# A nanobody against a HicA toxin, replacement by replacement

The starting design is a nanobody (VHH) modelled against a protein of the HicA family toxin-antitoxin system from Streptococcaceae. It sits on the target mainly through its CDR1 and CDR2 loops.

Target sequence: MGKEKELQKIKDNPKSVTPERLESLCKKYGFMWKQGTNHSITSHALLEESYPIPRHKPIKPVYVKKVIKMIEKVIELEEGLSDER

Starting design: QVQLQESGGGLVQAGGSLRLSCAASGTDFPPIRMGWYRQAPGKERELVASIFSTGRTKYADSVKGRFTISRDNAKNTVYLQMNSLKPEDTAVYYCAVGARVSRDGTLRKDYWGQGTQVTVSS

All structures and binding effects here are computed estimates that only experiments could confirm. Numbering is sequential along each chain and follows no antibody scheme.

In CDR1, binder Phe29 lies against target Met32, Ser43, His44 and Ala45, binder Pro30 rests on target Gly30, and binder Ile32 covers target Ala45 and Leu46. CDR2 gathers around Glu78, on a target helix. Binder Ser53 and Thr54 both hydrogen-bond to this glutamate, with Ser53 also bonding to target His44, while binder Phe52 leans on target Glu78 and Leu81. Nearby, binder Arg56 touches target Glu79, and framework Asn73 bonds to the backbone of target Lys27.

Each trial modifies the parent sequence, meaning the best design so far. Replacements are always in the binder.

## Trial 1: I32P, F52G and R100T

Built from the starting design, the I32P, F52G, R100T variant is predicted to be a far weaker binder. It cannot be placed reliably on the target, so its contacts are unknown. Glycine removes the ring that covered target Glu78 and Leu81, and proline constrains the backbone beside target Ala45 and Leu46. Either could be costly, and R100T may contribute too, although that arginine had no stable contact. The parent sequence stays.

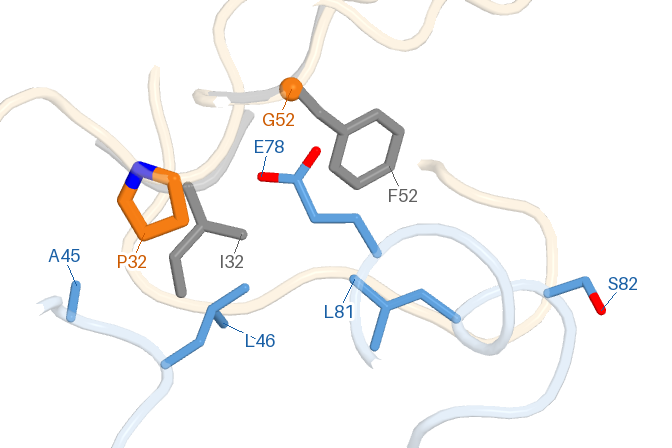
I32P and F52G near target Ala45, Leu46, Glu78 and Leu81, with old side chains in gray, new ones in orange and target residues in blue. Each close-up shows one of several predicted models, with close polar atoms joined by dashes; the text goes by what most predictions agree on, which may be fewer bonds.

## Trial 2: P30I, S53K and T54S

Computed against the parent sequence, P30I, S53K and T54S are strongly negative for binding and are dropped. No dependable binding arrangement emerges. Lysine might seem a natural partner for target Glu78, but it is probably too long to bridge that residue and target His44 as serine does. The binder also loses the rigidity of Pro30 and the methyl group of Thr54, a residue nestled against target Tyr29 and Ile75, so the cause cannot be isolated.

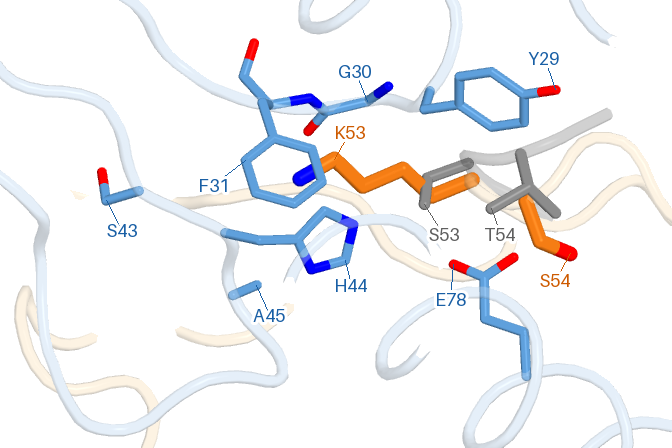
T54S and S53K, overlaid on the earlier design's pose, near target Tyr29, His44 and Glu78.

## Trial 3: F52M, S53Y and R108Y

Together, F52M, S53Y and R108Y appear highly detrimental to predicted binding. The variant's position on the target is uncertain. A flexible methionine replaces the flat ring against target Glu78 and Leu81, and a bulky tyrosine replaces binder Ser53. Tyrosine keeps a hydroxyl, but likely holds it too far out for the same hydrogen bonds. Binder Arg108 had no persistent contact to lose. None of these replacements is kept.

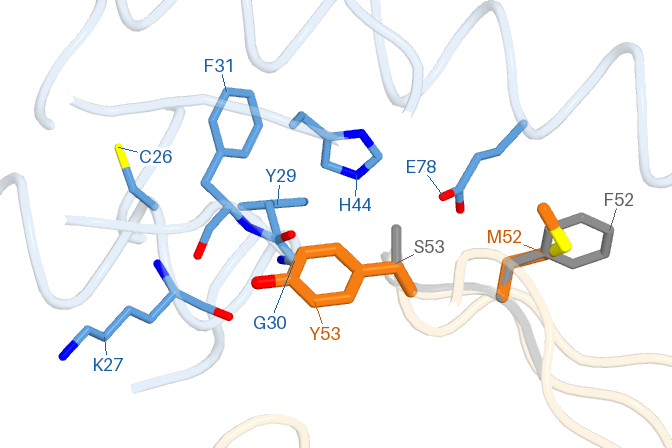
S53Y and F52M, overlaid on the earlier design's pose, near target Tyr29, Phe31, His44 and Glu78.

## Trial 4: F29T, S53W and K58A

The F29T, S53W, K58A variant is expected to bind far more weakly than the parent sequence and is set aside. Its placement is again unreliable, so only the old contacts guide us. Threonine offers less surface to the target patch around Met32 and Ala45, and tryptophan probably overfills the space beside target His44 and Glu78. Binder Lys58 had no regular partner.

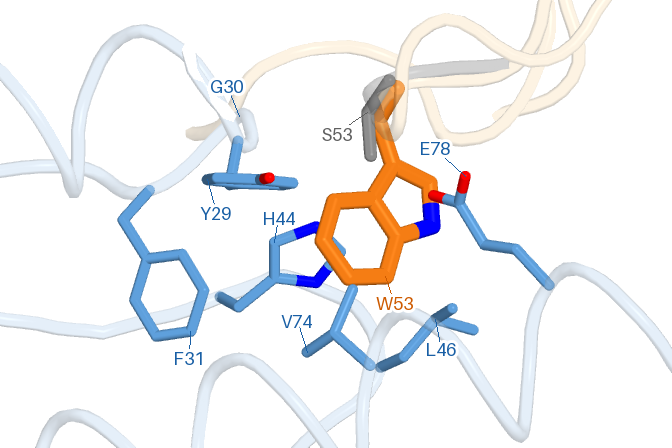
S53W, overlaid on the earlier design's pose, among target Phe31, His44, Val74 and Glu78.

## Trial 5: R33L

Compared with the parent sequence, R33L is computed to be positive for binding. Binder Arg33 had no lasting contact, and leucine only grazes target Asp83. Elsewhere, binder Lys109 in CDR3 gains a salt bridge to that aspartate. The benefit may therefore be indirect: a shorter, neutral side chain could let the target's C-terminal tail settle against the binder. R33L is carried forward.

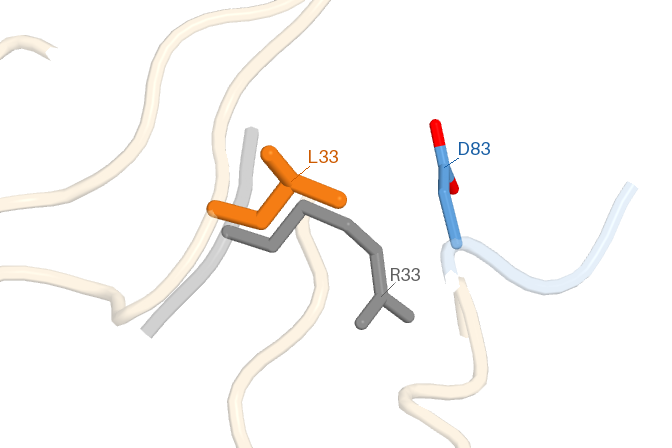
R33L beside target Asp83.

## Trial 6: L33I

L33I appears inconsequential for predicted binding. Isoleucine brushes target Asp83 just as leucine does. The two have the same size and differ in branching, which so light a contact seems unable to distinguish. The binder keeps Leu33.

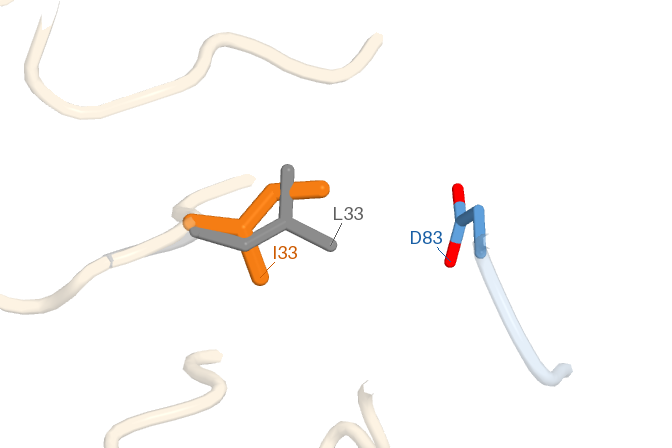
L33I beside target Asp83.

## Trial 7: F29Y

Built from the parent sequence, the F29Y variant is predicted to be neither clearly stronger nor weaker. The new ring lies on target Met32, Ser43, His44 and Ala45, as the old one did, and its hydroxyl finds no hydrogen-bond partner on the target. The replacement is not kept.

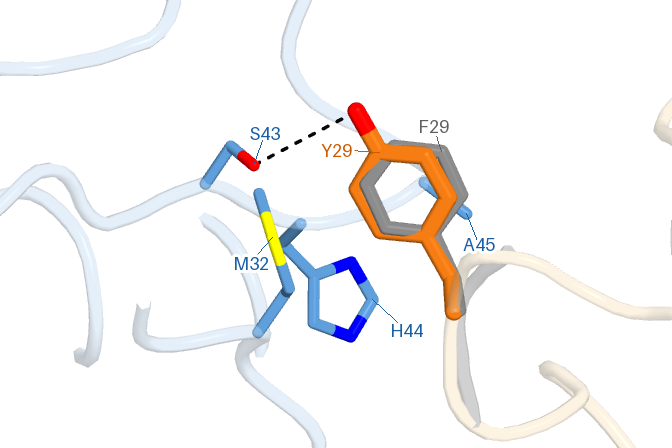
F29Y against target Met32, Ser43, His44 and Ala45.

## Trial 8: F52Y

The computed outcome of F52Y against the parent sequence is essentially flat for binding. Tyrosine preserves the packing against target Glu78 and Leu81. Binder Lys58 also gains a salt bridge to target Asp83, without evident benefit, perhaps because pairing charges costs them some of their hydration. The binder keeps Phe52.

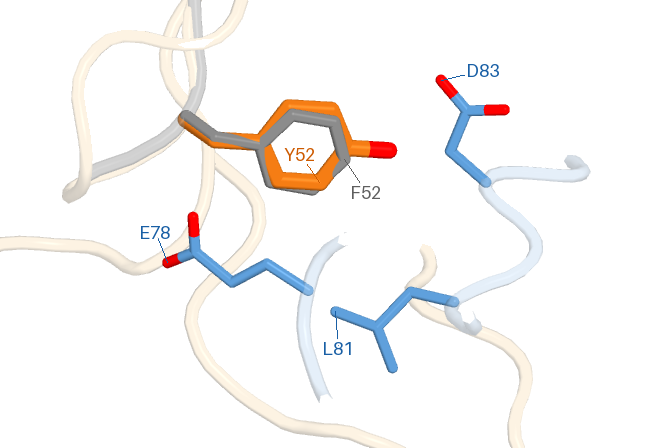
F52Y with target Glu78, Leu81 and Asp83.

## Trial 9: D28N

D28N appears to make little difference to modelled binding. Aspartate and asparagine both merely skim target Met32, so removing the charge breaks no pairing with the target in this design. The binder keeps Asp28.

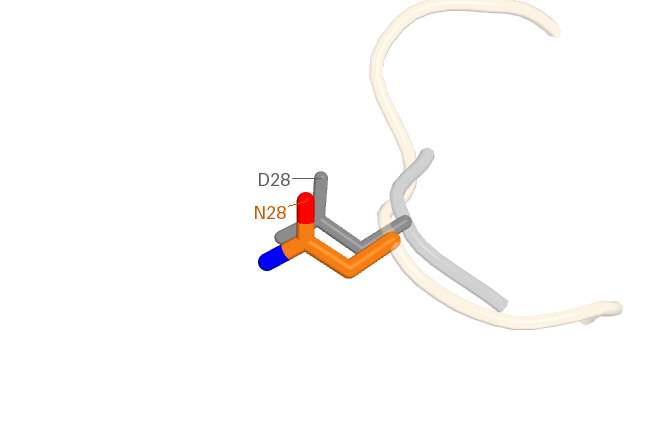
D28N, with no target residue close enough to be drawn.

## Trial 10: I32V, S53I and G105Y

The I32V, S53I, G105Y variant is predicted to bind far more weakly than the parent sequence and is discarded. No trustworthy complex is obtained. Isoleucine lacks the hydroxyl that linked binder Ser53 to target His44 and Glu78. In the parent sequence, binder Gly105 makes a backbone hydrogen bond with target Ser82, which may need glycine's conformational freedom. Valine also trims the side chain facing target Ala45 and Leu46. This trial cannot separate these effects.

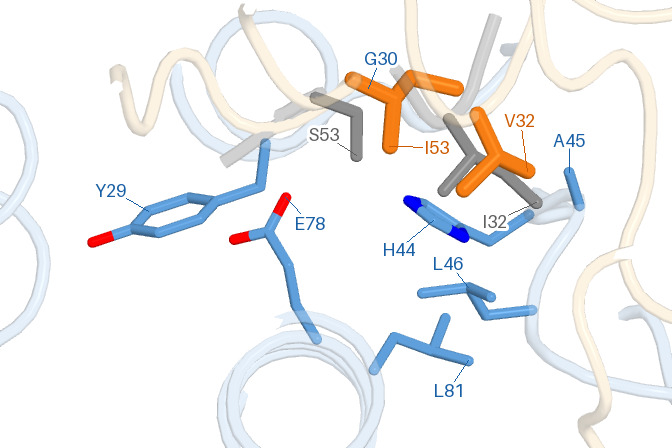
S53I and I32V near target His44, Ala45, Leu46 and Glu78.

## Trial 11: F29Q, I32V and V101P

Computed against the parent sequence, F29Q, I32V and V101P are together positive for binding. Where phenylalanine only packed, binder Gln29 hydrogen-bonds to the backbone of target Gly30 and Ser43 and to the Ser43 side chain, while still touching target His44 and Ala45. An amide can both donate and accept hydrogen bonds, which plausibly suits these polar groups.

Binder Val32 gives up target Ala45 but retains Leu46, and binder Pro101 joins it on that leucine, whereas Val101 lay on target Leu81. Binder Asp28 also gains a salt bridge to target Lys34, and binder Pro30 reaches target Met32. Credit belongs to the combination, and all three replacements enter the parent sequence.

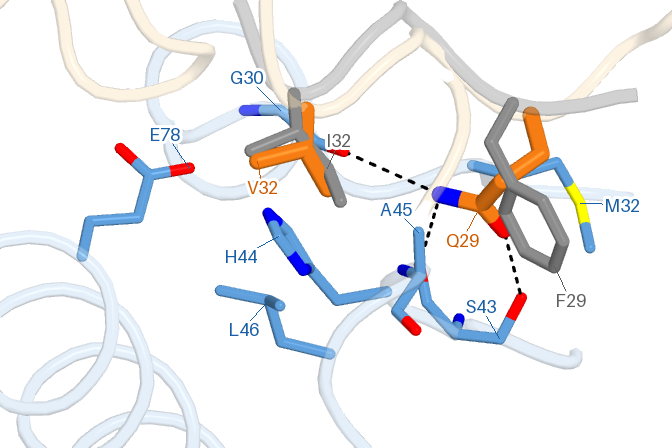
F29Q and I32V with target Gly30, Ser43, His44, Ala45 and Leu46.

## Trial 12: K58R

K58R appears about neutral for predicted binding. Binder Lys58 already forms a salt bridge with target Asp83. Arginine keeps it, packs against the aspartate and bonds to its backbone. Binder Tyr37 gains a bond to the backbone of target Arg85, while binder Thr106 loses its contact with that residue. Added contacts need not mean a net gain, and lysine stays.

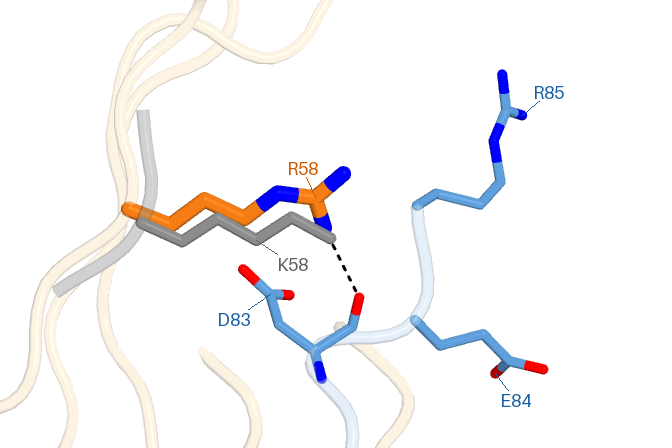
K58R beside target Asp83, Glu84 and Arg85.

## Trial 13: F52Y

Rebuilt from the current parent sequence, the F52Y variant is expected to bind about equally well. The ring still covers target Glu78 and Leu81, and now tyrosine also hydrogen-bonds to target Asp83. However, binder Ser50 and Lys109 lose hydrogen bonds to that aspartate, and binder Arg56 loses its bond to the backbone of target Leu81. Gains and losses may cancel, and phenylalanine is retained.

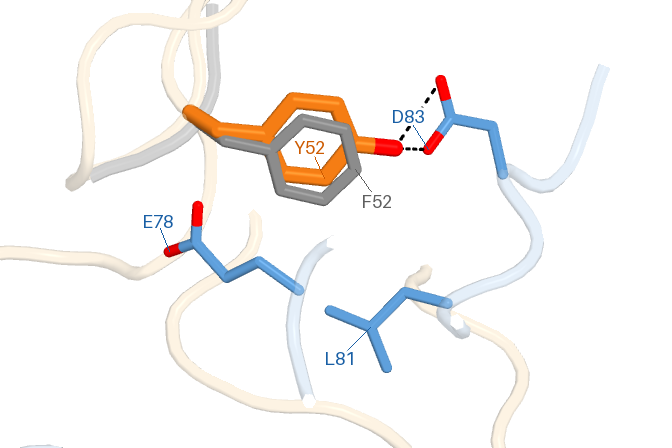
F52Y near target Glu78, Leu81 and Asp83.

## Trial 14: S50A, T54I and G55R

Relative to the parent sequence, S50A, T54I and G55R are computed to be negative for binding. Binder Ala50 cannot make serine's hydrogen bond to target Asp83. Binder Ile54 keeps its backbone bonds to target Lys3 and Glu78, but loses the side-chain bond to Glu78 and the packing against target Ile75. Binder Arg55 rests against the likewise positive target Lys28, where glycine only grazed target Lys3.

Binder Arg56, Thr106 and Lys109 also lose contacts with the target's tail. Taking hydroxyls away from carboxylates is a plausible cause, though no replacement is tested alone. None is kept.

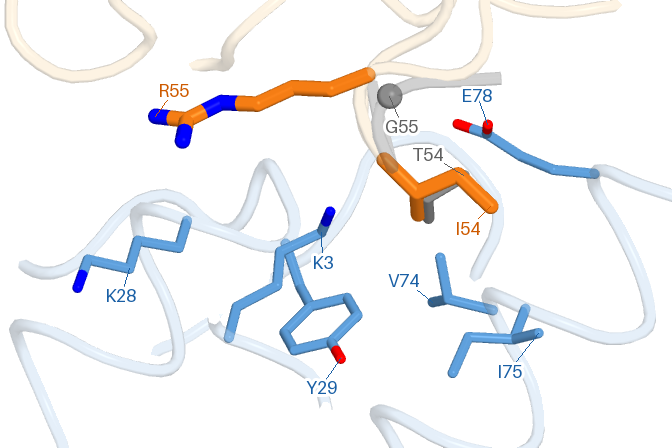
T54I and G55R among target Lys3, Lys28, Tyr29, Ile75 and Glu78.

## Trial 15: L107V

L107V appears beneficial to predicted binding. Binder Leu107 made only glancing contact with target Leu81, Ser82 and Arg85. Valine sits against target Leu81 and forms backbone-to-backbone hydrogen bonds with target Ser82 and Glu84. Binder Gly105 also pairs with the backbone of target Ser82, although binder Lys109 loses its bond to the backbone of target Asp83.

Valine branches at its beta carbon and favors an extended backbone, so it may help CDR3 lie along the tail like a neighboring strand. L107V is carried forward.

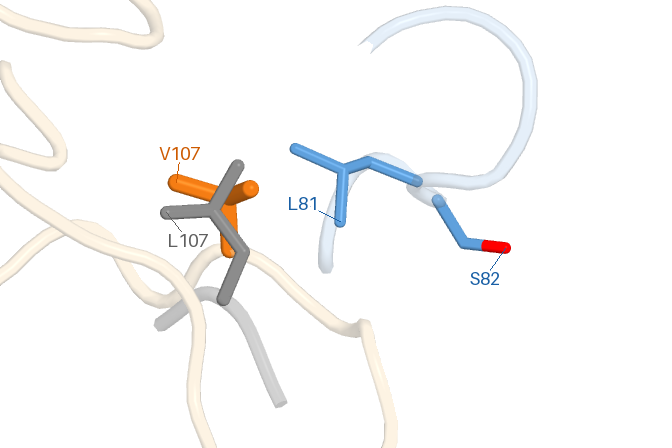
L107V beside target Leu81 and Ser82.

## Trial 16: L33Y

Built from the parent sequence, the L33Y variant is predicted to be the weaker binder. Leucine by now packs against target Asp83, and tyrosine does too, but binder Val107 loses its backbone bond with target Glu84. The larger ring may nudge the tail out of line. This would fit the whole series at binder position 33, where leucine and isoleucine perform alike and the longer arginine and tyrosine fare worse. Leucine stays.

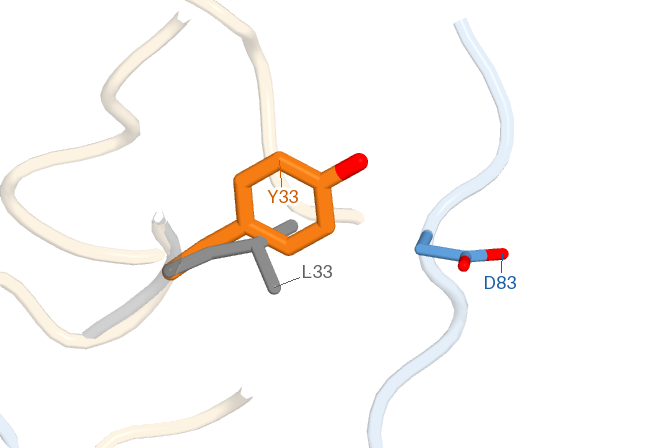
L33Y beside target Asp83.

## Trial 17: R100G

Computed against the parent sequence, R100G is strongly negative for binding. Binder Arg100, unengaged at the start, now hydrogen-bonds to the backbone of target Ala45. Glycine has no stable contact, and new packing between binder Arg56 and target Glu79 does not compensate. The lost bond alone may not explain so large a drop, and glycine could also loosen CDR3. Arginine is retained.

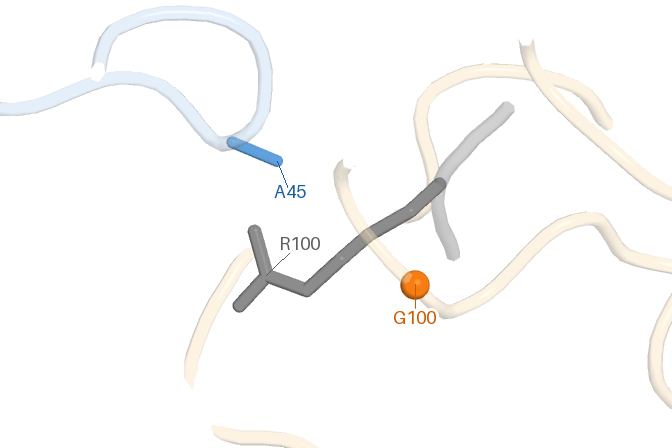
R100G beside target Ala45.

## The final design

The best design is the one from trial 15, carrying F29Q, I32V, R33L, V101P and L107V. It is predicted to bind far better than the starting design, and its interface is modelled with confidence.

Final sequence: QVQLQESGGGLVQAGGSLRLSCAASGTDQPPVLMGWYRQAPGKERELVASIFSTGRTKYADSVKGRFTISRDNAKNTVYLQMNSLKPEDTAVYYCAVGARPSRDGTVRKDYWGQGTQVTVSS

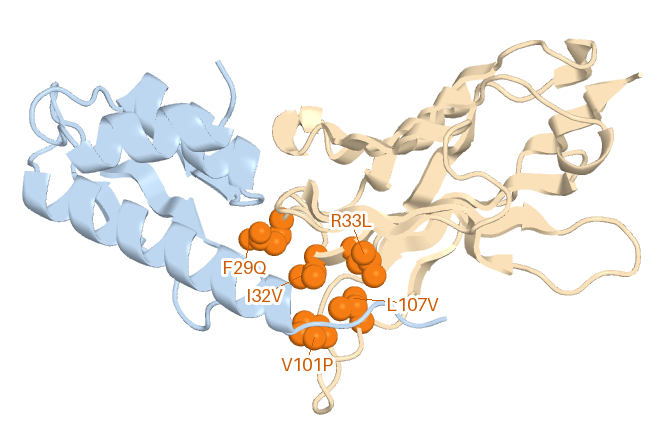
The whole final complex, with the target in pale blue, the binder in pale orange and side chains that differ from the start as orange spheres.

## What this target wants from a binder

Around target Glu78 and His44, the predictions favor small hydroxyl side chains at binder positions 53 and 54, beside phenylalanine or tyrosine at 52. Every variant that enlarges binder Ser53 fares far worse, although each carries other replacements too.

Along the target's tail, from Leu81 to Glu84, they favor backbone pairing through binder Gly105 and Val107, with a medium-sized aliphatic residue at binder position 33. In the final model, binder Ser50 and Lys109 engage target Asp83, and binder Arg108 forms a salt bridge with target Glu84.

Around target Ser43 to Leu46, the favored binder combination is a hydrogen-bonding Gln29 with compact, nonpolar Val32 and Pro101, supported by Arg100 reaching the target's backbone.

The predictions argue against glycine at binder position 100 and against arginine or tyrosine at 33. With less certainty about individual causes, they also discourage crowding CDR2 or stripping away its hydroxyls and its ring at 52. Extra contacts to target Asp83 from binder positions 52 or 58 bring no clear predicted gain, so preserving the existing hydrogen-bond network is the better-supported choice.